Target: YlxR domain-containing protein

Target sequence: MPDARPTTDTLPRHTPERSCVACRRKRPQVEFVRVTKQEGVWAVQLGKRSGRGAYVCSDSPACWQDKKLRRAFGAQAVQVAAQLLERQAPAS

Starting binder sequence: PPYYSEGDEFFMMIIRNMAYDIYEENYEILKKMSKREKIRILKFMLMKDGMEMPEPPPPKSPKEMRIMRRFVSLVVREVVKLYQ

A model of the two together, with the target as the first chain:
Amino acid sequence: MPDARPTTDTLPRHTPERSCVACRRKRPQVEFVRVTKQEGVWAVQLGKRSGRGAYVCSDSPACWQDKKLRRAFGAQAVQVAAQLLERQAPAS
Amino acid sequence: PPYYSEGDEFFMMIIRNMAYDIYEENYEILKKMSKREKIRILKFMLMKDGMEMPEPPPPKSPKEMRIMRRFVSLVVREVVKLYQ
């Protein structure tokens, strides 16, 4: 069983953390929903990674407020917030 | 005269997130290149994307072109830093 980690002079294949555009929290990429812009429309990415994207915490309703999303998404922040809320399973 | 603030922490966060995406997607190819080769190809790729994609729209003025070039330069710088 290997006890030593790889040397620090070899970068890992997987990427560094990302930062949430709403709360600025730095987390591993898997902790985020990726939001991409296609034909002028920001939408939650549903499949294969494509184009330029922004990251929003996947587990934090506080990050899904239009006012926190406005700097990243402008006028579209309201509909992005709605998409993020719809991804969370509704309670009752 | 400034047309956006690159001292803006939010703006730089966007830049870093983009750089991390590029780094992850291209790590195996880019790691084989020299620093100068990385800068050259990344600038070409990002300028091409900015001119050819329907969104954001292509720059319409010399000012918008300067903004795009500055944005691209910042992204490239952040990608290169990840190899250091």

All structures and effects on binding described here come from modeling, and none has been tested by experiment.

## Design 1

What do D8L, E24I and E25K, all in the binder's first helix, do to the starting design?

Prediction: Computed binding drops sharply, and the starting design is kept. Binder Asp8 originally forms a salt bridge with target Arg71, Glu24 with Arg18 and Arg49, and Glu25 with Arg49. The variant cannot be placed reliably, so its contacts are unknown. Trading acids for hydrocarbon and a positive charge probably suits this arginine-rich surface poorly.

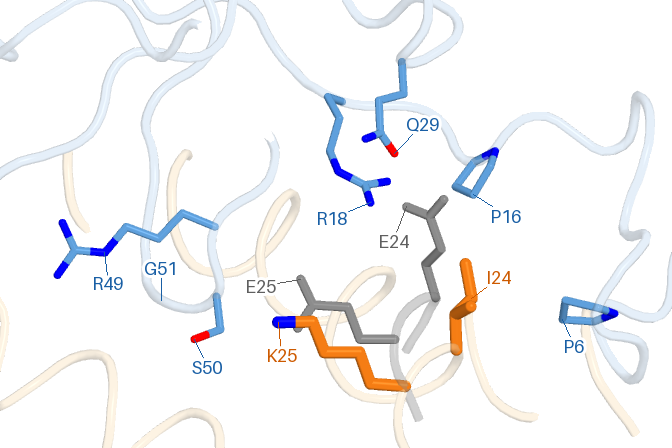
E24I and E25K near target Arg18, Gln29 and Arg49, with old side chains in gray, new ones in orange and target residues in blue. Dashes in these pictures mark polar contacts in a single prediction; the description keeps to bonds found in a majority of the models.

## Design 2

How does the binder fare with F10R, D49Q and L82F, one in each helix?

Prediction: It ranks far worse, with no dependable binding geometry, and is dropped. Binder Phe10 normally rests against target Val21, Arg24, Arg71 and Ala72, whereas Asp49 and Leu82 only graze the target. Putting a positive charge among those arginines is the likeliest cause, though it is not tested alone.

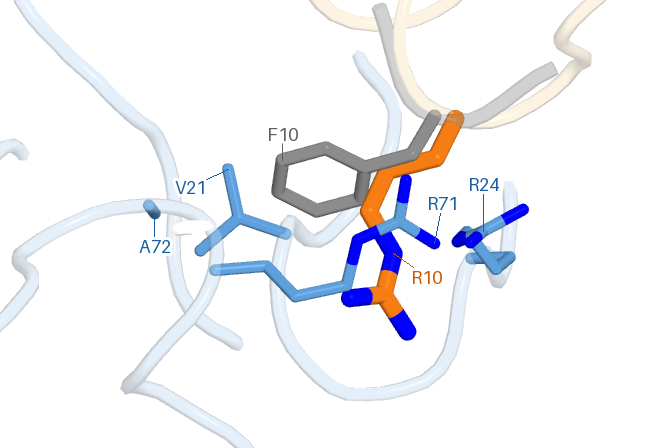
F10R, laid onto the earlier design's pose, with target Val21, Arg24, Arg71 and Ala72.

## Design 3

What happens with E55G in the loop after the second helix, together with L82F?

Prediction: Computed binding is essentially unchanged, so the starting design stays. Binder Glu55 had leaned on target Gly40 and Leu82 had brushed Leu11; neither replacement makes lasting contact. Elsewhere, binder Asp49 gains a salt bridge to target Arg52 while Glu25 loses its bridge to Arg49, and such shifts may cancel out.

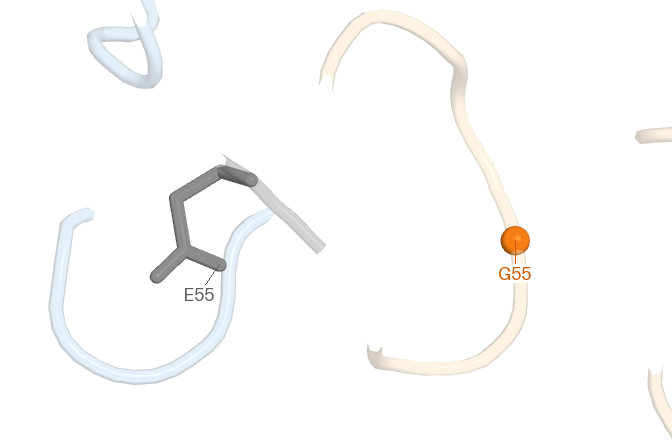
E55G, with the old binder laid onto the new pose and no target residue close enough to draw.

## Design 4

What is the effect of M13V and E24Y in the first helix?

Prediction: The pair is computed to be unfavorable and is not kept. The binder shifts, and the shorter Val13 still meets target Ser19, Val21 and Arg24 but misses Cys20. Binder Tyr24 lies against target Pro12 and Pro16, giving up the glutamate's salt bridges and its hydrogen bonds to Thr15 and Gln29. The ring contacts apparently do not make up for these losses.

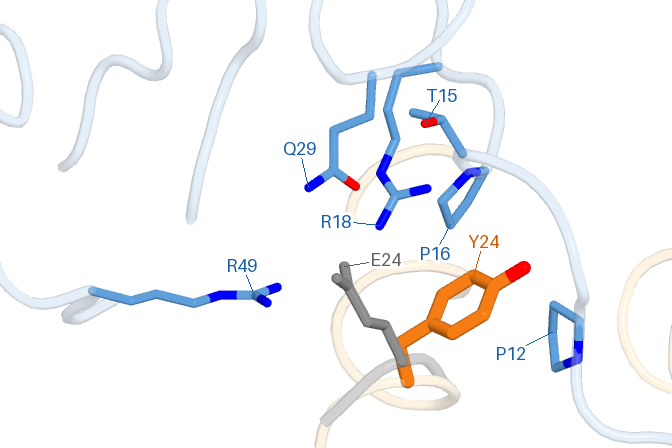
E24Y with target Pro12, Thr15, Pro16, Arg18, Gln29 and Arg49.

## Design 5

What if E24Y comes with Y20W and E25A instead?

Prediction: This design is predicted to bind much more weakly and is set aside; no trustworthy complex emerges. Binder Tyr20 normally covers target Pro16, Glu17 and Arg18, where tryptophan may be too bulky. The other substitutions remove both Glu24 and Glu25, which pair with target Arg49.

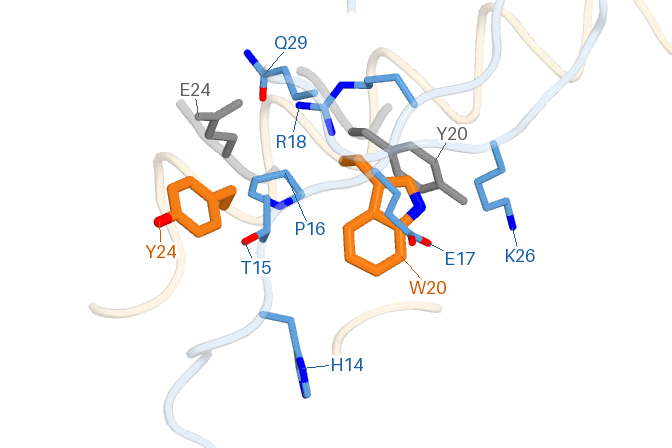
E24Y and Y20W near target Thr15, Pro16, Glu17 and Arg18.

## Design 6

How do the small hydroxyl side chains of D21S, E25S and D49T perform?

Prediction: They greatly diminish computed binding and are discarded. Binder Asp21, in the first helix, forms salt bridges with target Arg18, Arg34 and Arg49 and a hydrogen bond with Tyr55. Serine can hydrogen-bond but cannot offset that concentrated positive charge, and the acids at 25 and 49 disappear too. This may explain why the model finds no convincing fit.

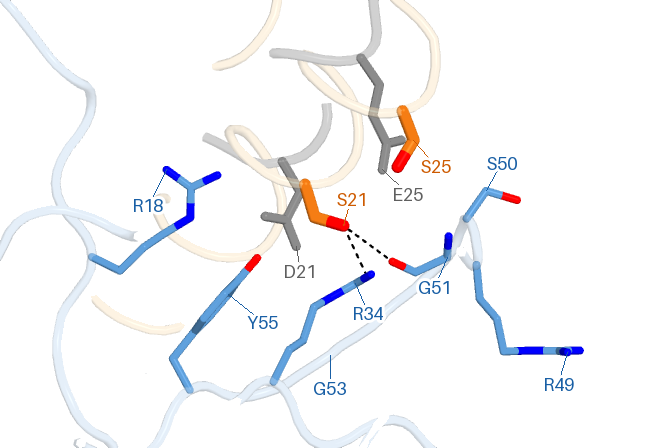
D21S and E25S near target Arg18, Arg34, Arg49 and Tyr55.

## Design 7

What follows from changing aromatic residues through F10L, Y23R and Y83F?

Prediction: The variant ranks far below the starting design, which is retained, and its position on the target is uncertain. Leucine lacks the broad face that binder Phe10 offers target Val21, Arg24, Arg71 and Ala72. Binder Arg23 adds positive charge where tyrosine met target Thr15, while position 83, beside Leu11, loses only a hydroxyl. Their separate effects are unresolved.

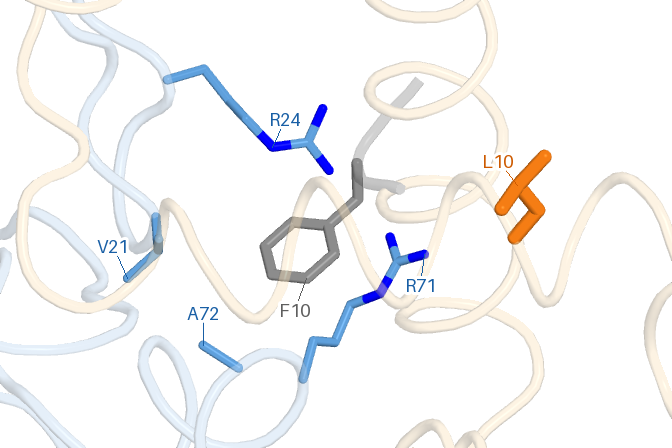
F10L, laid onto the earlier design's pose, with target Val21, Arg24, Arg71 and Ala72.

## Design 8

Where do F10Y, I14K and E24Q take the design?

Prediction: Computed binding goes down, and none is carried forward. Binder Tyr10 keeps most of the phenylalanine's contacts and hydrogen-bonds to the backbone of target Ala72. Binder Lys14 loses the isoleucine's light contact with target Val21. Binder Gln24 hydrogen-bonds to target Arg18 and Gln29 but cannot form salt bridges, so the move toward positive charge is a plausible cause.

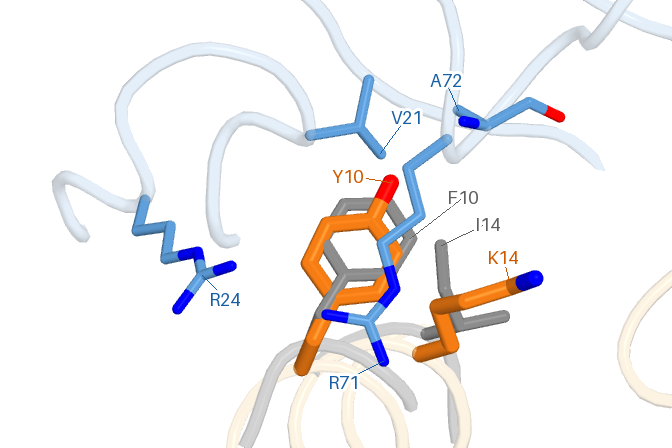
F10Y and I14K with target Val21, Arg24, Arg71 and Ala72.

## Design 9

What comes of D21N, E24H and E28D along the first helix?

Prediction: The set is computed to be strongly unfavorable, yields no reliable complex and is dropped. Binder Asn21 has aspartate's shape without its charge, and His24 removes the other acid facing target Arg18 and Arg49. Binder Glu28 had only skimmed target Arg13, so the lost charges at 21 and 24 probably matter most.

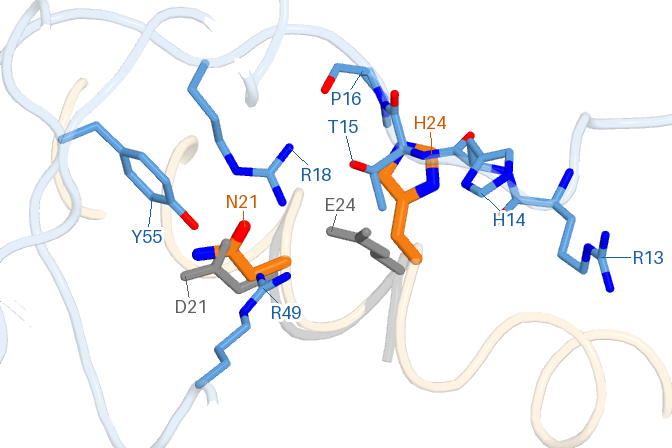
D21N and E24H, laid onto the earlier design's pose, near target Arg18, Arg49 and Tyr55.

## Design 10

How does the binder respond to G7D and Y20H in the first helix, plus E55G?

Prediction: It is predicted to bind more tightly and becomes the best design so far. Binder His20 keeps only the tyrosine's contact with target Arg18, and neither Asp7 nor Gly55 holds onto the target. As the binder shifts, its Glu24 meets target Pro16 but lets go of Gln29 and Arg49. These contacts do not explain the gain.

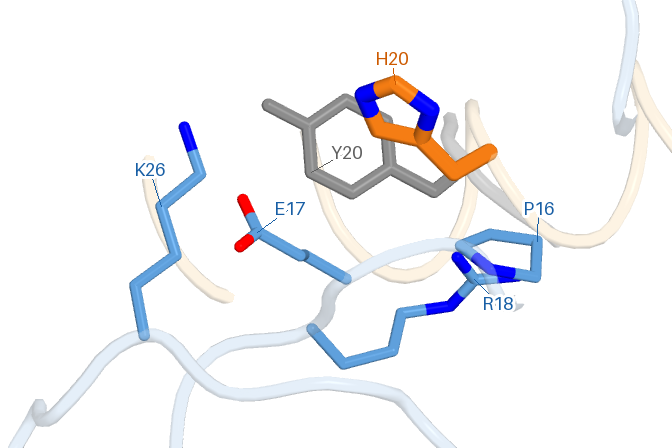
Y20H with target Pro16, Glu17, Arg18 and Lys26.

## Design 11

With those substitutions in place, what do M51G and E52N do in the loop?

Prediction: They boost computed binding, giving a new best design so far. Binder Met51 and Glu52 had lain by target Gly51; now binder Gly51 grazes target Lys37 and Gly40, and Asn52 hydrogen-bonds to the backbone of Glu39. Binder Asp21 and Ile22 also settle against target Arg52, and Asp21 bonds to the Gly53 backbone. A less bulky, more flexible loop may let the helix seat better.

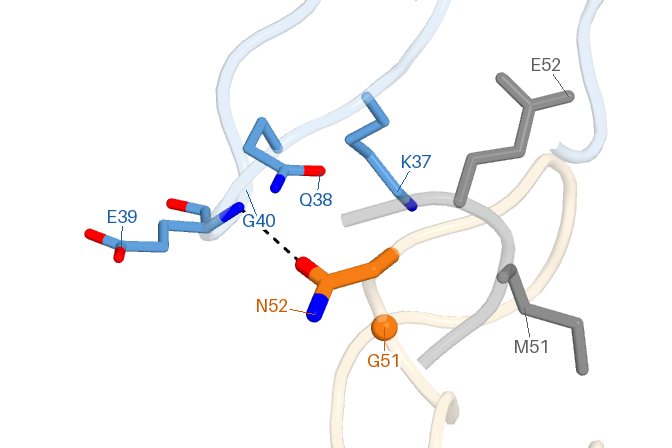
E52N and M51G, with the old binder laid onto the new pose, near target Lys37, Glu39 and Gly40.

## Design 12

What happens when D8Y and D21S are added?

Prediction: The design ranks much worse, and both are left out. Binder Tyr8 makes no lasting contact, although Asp7 takes over the salt bridge to target Arg71. Binder Ser21 hydrogen-bonds to target Arg18 and the Gly51 backbone, but loses the aspartate's salt bridges to Arg18 and Arg34 and its bonds to Gly53 and Tyr55. With Arg71 still paired, position 21 is the likelier source of the drop.

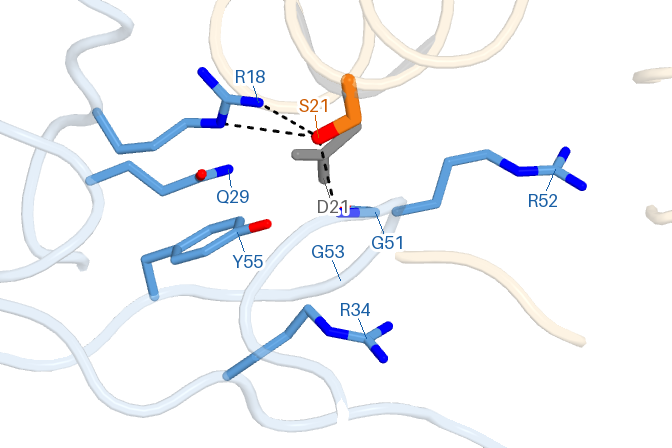
D21S near target Arg18, Arg34, Gly51, Gly53 and Tyr55.

## Design 13

How do I14M, N17D and N52G compare with the best design so far?

Prediction: Weaker binding is predicted, so they are not adopted. Binder Met14 reaches target Ala72 as well as Val21. Binder Asp17 keeps the asparagine's hydrogen bond to the target's Ser19 backbone but loses Tyr55, and gains no salt bridge despite its charge. Binder Gly52 forfeits the bond to target Glu39, and Asp21 loses Arg52 and Gly53, suggesting a looser fit overall.

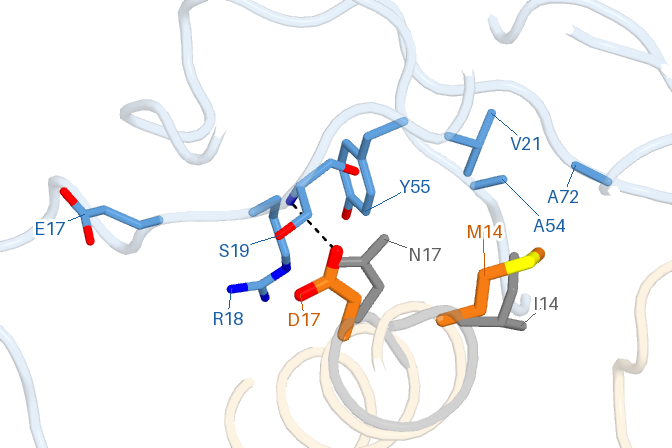
N17D and I14M near target Arg18, Ser19, Val21, Tyr55 and Ala72.

## Design 14

What about N17S, E28D and D49E?

Prediction: They diminish computed binding and are passed over. Binder Ser17 still touches target Tyr55 but no longer meets Arg18 or bonds to the Ser19 backbone, probably because it is too short. Binder Glu49 preserves the salt bridge to target Arg52, and Asp28 loses only a faint contact with Leu11, which points toward position 17.

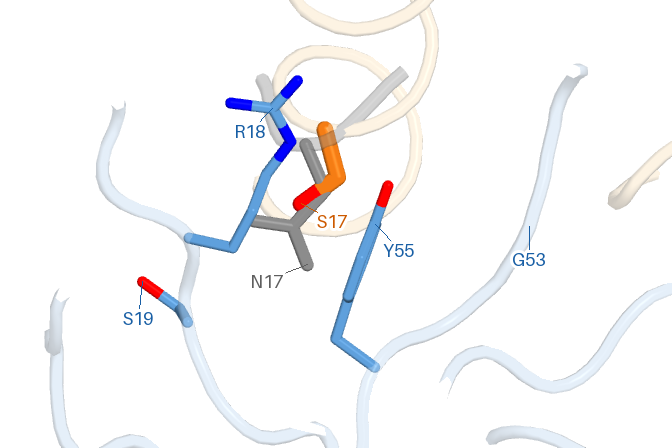
N17S with target Arg18, Ser19, Gly53 and Tyr55.

## Design 15

What do D49W and G51D do at the end of the second helix and the start of the loop?

Prediction: Computed binding goes down, leaving the best design so far unchanged. Binder Trp49 gives up the salt bridge to target Arg52, and Asp51 loses the glycine's light contacts with Lys37 and Gly40. Binder Asp21 and Ile22 also leave target Arg52. New salt bridges to target Arg24 and Arg49 appear, but seemingly fail to compensate.

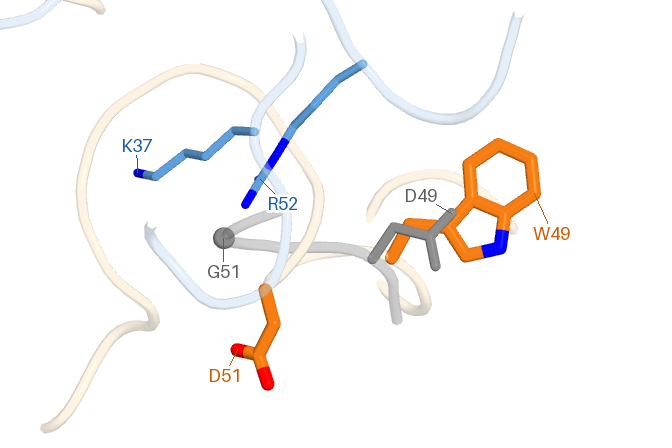
D49W and G51D with target Lys37 and Arg52.

## Design 16

How does E9K in the first helix combine with F71E and L82F in the third?

Prediction: The combination is computed to be favorable and becomes the best design so far. The binder shifts, and Phe82 lies against target His14, Thr15 and Pro16, where leucine had no lasting contact. Binder position 9 still only grazes target Arg24, and 71 remains out of contact. Binder Glu6 now pairs with target Arg24, Asp21 with Arg49, and Asp7 replaces Asp8 at Arg71. The ring may help, but it found no such site in design 3, so its role seems to depend on context.

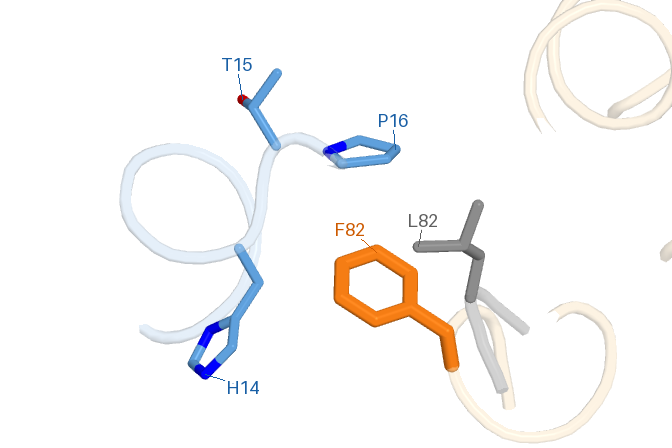
L82F, with the old binder laid onto the new pose, beside target His14, Thr15 and Pro16.

## Design 17

What results from adding N17Y, Y27H and E28M?

Prediction: The variant ranks far worse and is discarded. Binder Tyr17 keeps the asparagine's contacts and adds packing against target Ser19 and Ala54, while positions 27 and 28 stay clear of the target. However, binder Asp21 loses its bond to target Gly53, and Glu24 loses Pro16 and Gln29. The large ring may push these neighbors out of place.

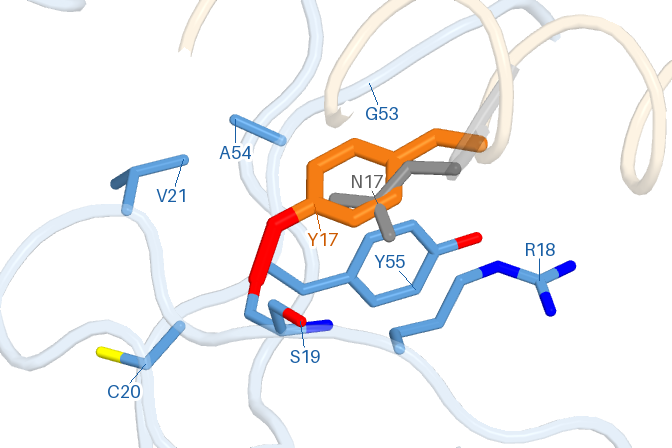
N17Y near target Arg18, Ser19, Gly53, Ala54 and Tyr55.

## Design 18

How does the first helix respond to I14Y, N17P and E25Y?

Prediction: Much weaker binding is expected, with no credible placement, so the set is not kept. Proline tends to kink a helix and cannot reproduce binder Asn17's hydrogen bond to target Ser19. Binder Tyr25 removes the charge that now pairs with target Arg52, and Tyr14 adds bulk beside Val21. Any of these could contribute.

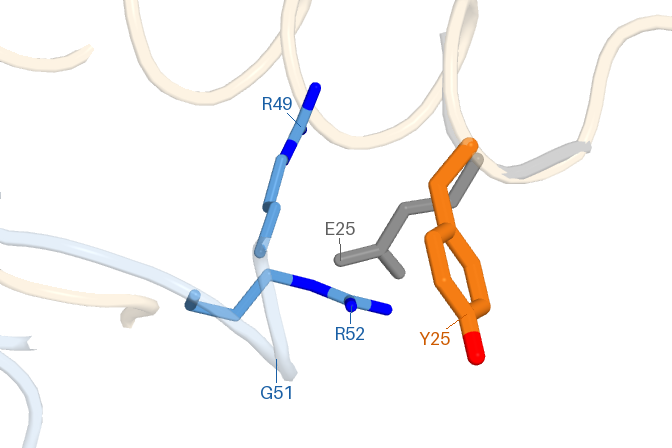
E25Y, laid onto the earlier design's pose, with target Arg49, Gly51 and Arg52.

## Design 19

What is the outcome of D21L, N52I and F82N?

Prediction: Computed binding falls steeply, the complex cannot be modeled with confidence, and the variant is dropped. Binder Leu21 puts hydrocarbon where aspartate paired with target Arg18, Arg34 and Arg49. Binder Asn82 also removes the ring lying against target His14, Thr15 and Pro16. Position 52 had only brushed target Lys37 and Trp42, so it probably matters less.

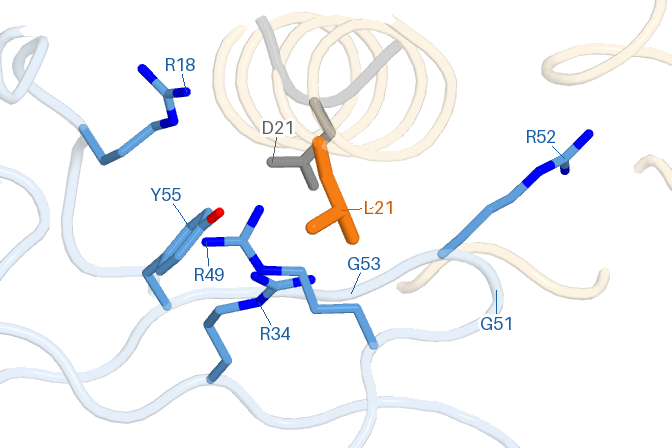
D21L near target Arg18, Arg34, Arg49 and Tyr55.

## What does this target want from a binder?

The best design overall is design 16, which is predicted to bind far more tightly than the starting design. It carries G7D, E9K, Y20H, M51G, E52N, E55G, F71E and L82F.

Final binder sequence: PPYYSEDDKFFMMIIRNMAHDIYEENYEILKKMSKREKIRILKFMLMKDGGNMPGPPPPKSPKEMRIMRREVSLVVREVVKFYQ

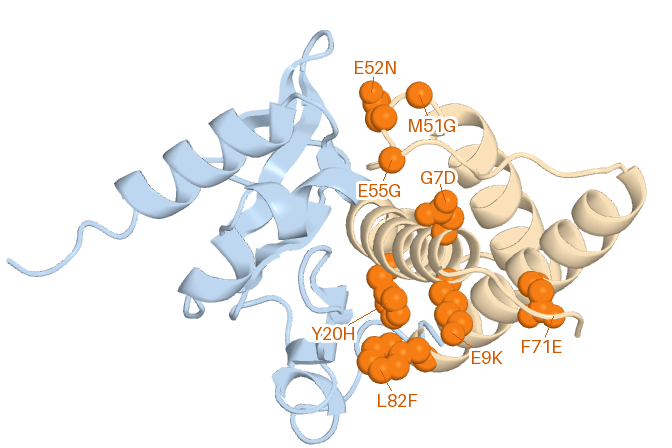
The whole final complex, with the target in pale blue, the binder in pale orange and side chains that differ from the start as orange spheres.

The predictions favor a first helix that presents acids to the target's arginines. Binder Asp21 is central, engaging target Arg18, Arg34, Arg49, Gly53 and Tyr55. Binder Glu24 supports it at target Arg18 and Arg49, Glu25 and the second helix's Asp49 pair with Arg52, and Glu6 and Asp7 pair with Arg24 and Arg71.

Among these charges, the models favor an aromatic ring at binder position 10 and methionine at 13, both against target Val21 and Arg24. Asparagine at binder position 17 reaches the target's Ser19 backbone and Tyr55, and histidine at 20 suffices against Pro16 and Arg18. In the loop, binder Gly51 and Gly55 make backbone hydrogen bonds to target Lys37 and Ala72, with Pro54 resting on Trp42, Ala54 and Ala72. Binder Phe82 and Tyr83 cover the stretch around target Pro16.

The predictions argue against removing the acids at binder positions 21, 24 and 25, replacing Phe10 with a nonaromatic residue, or changing Asn17, even for a residue that touches more of the target. Because every substitution is tried alongside others, these preferences for single positions remain inferences.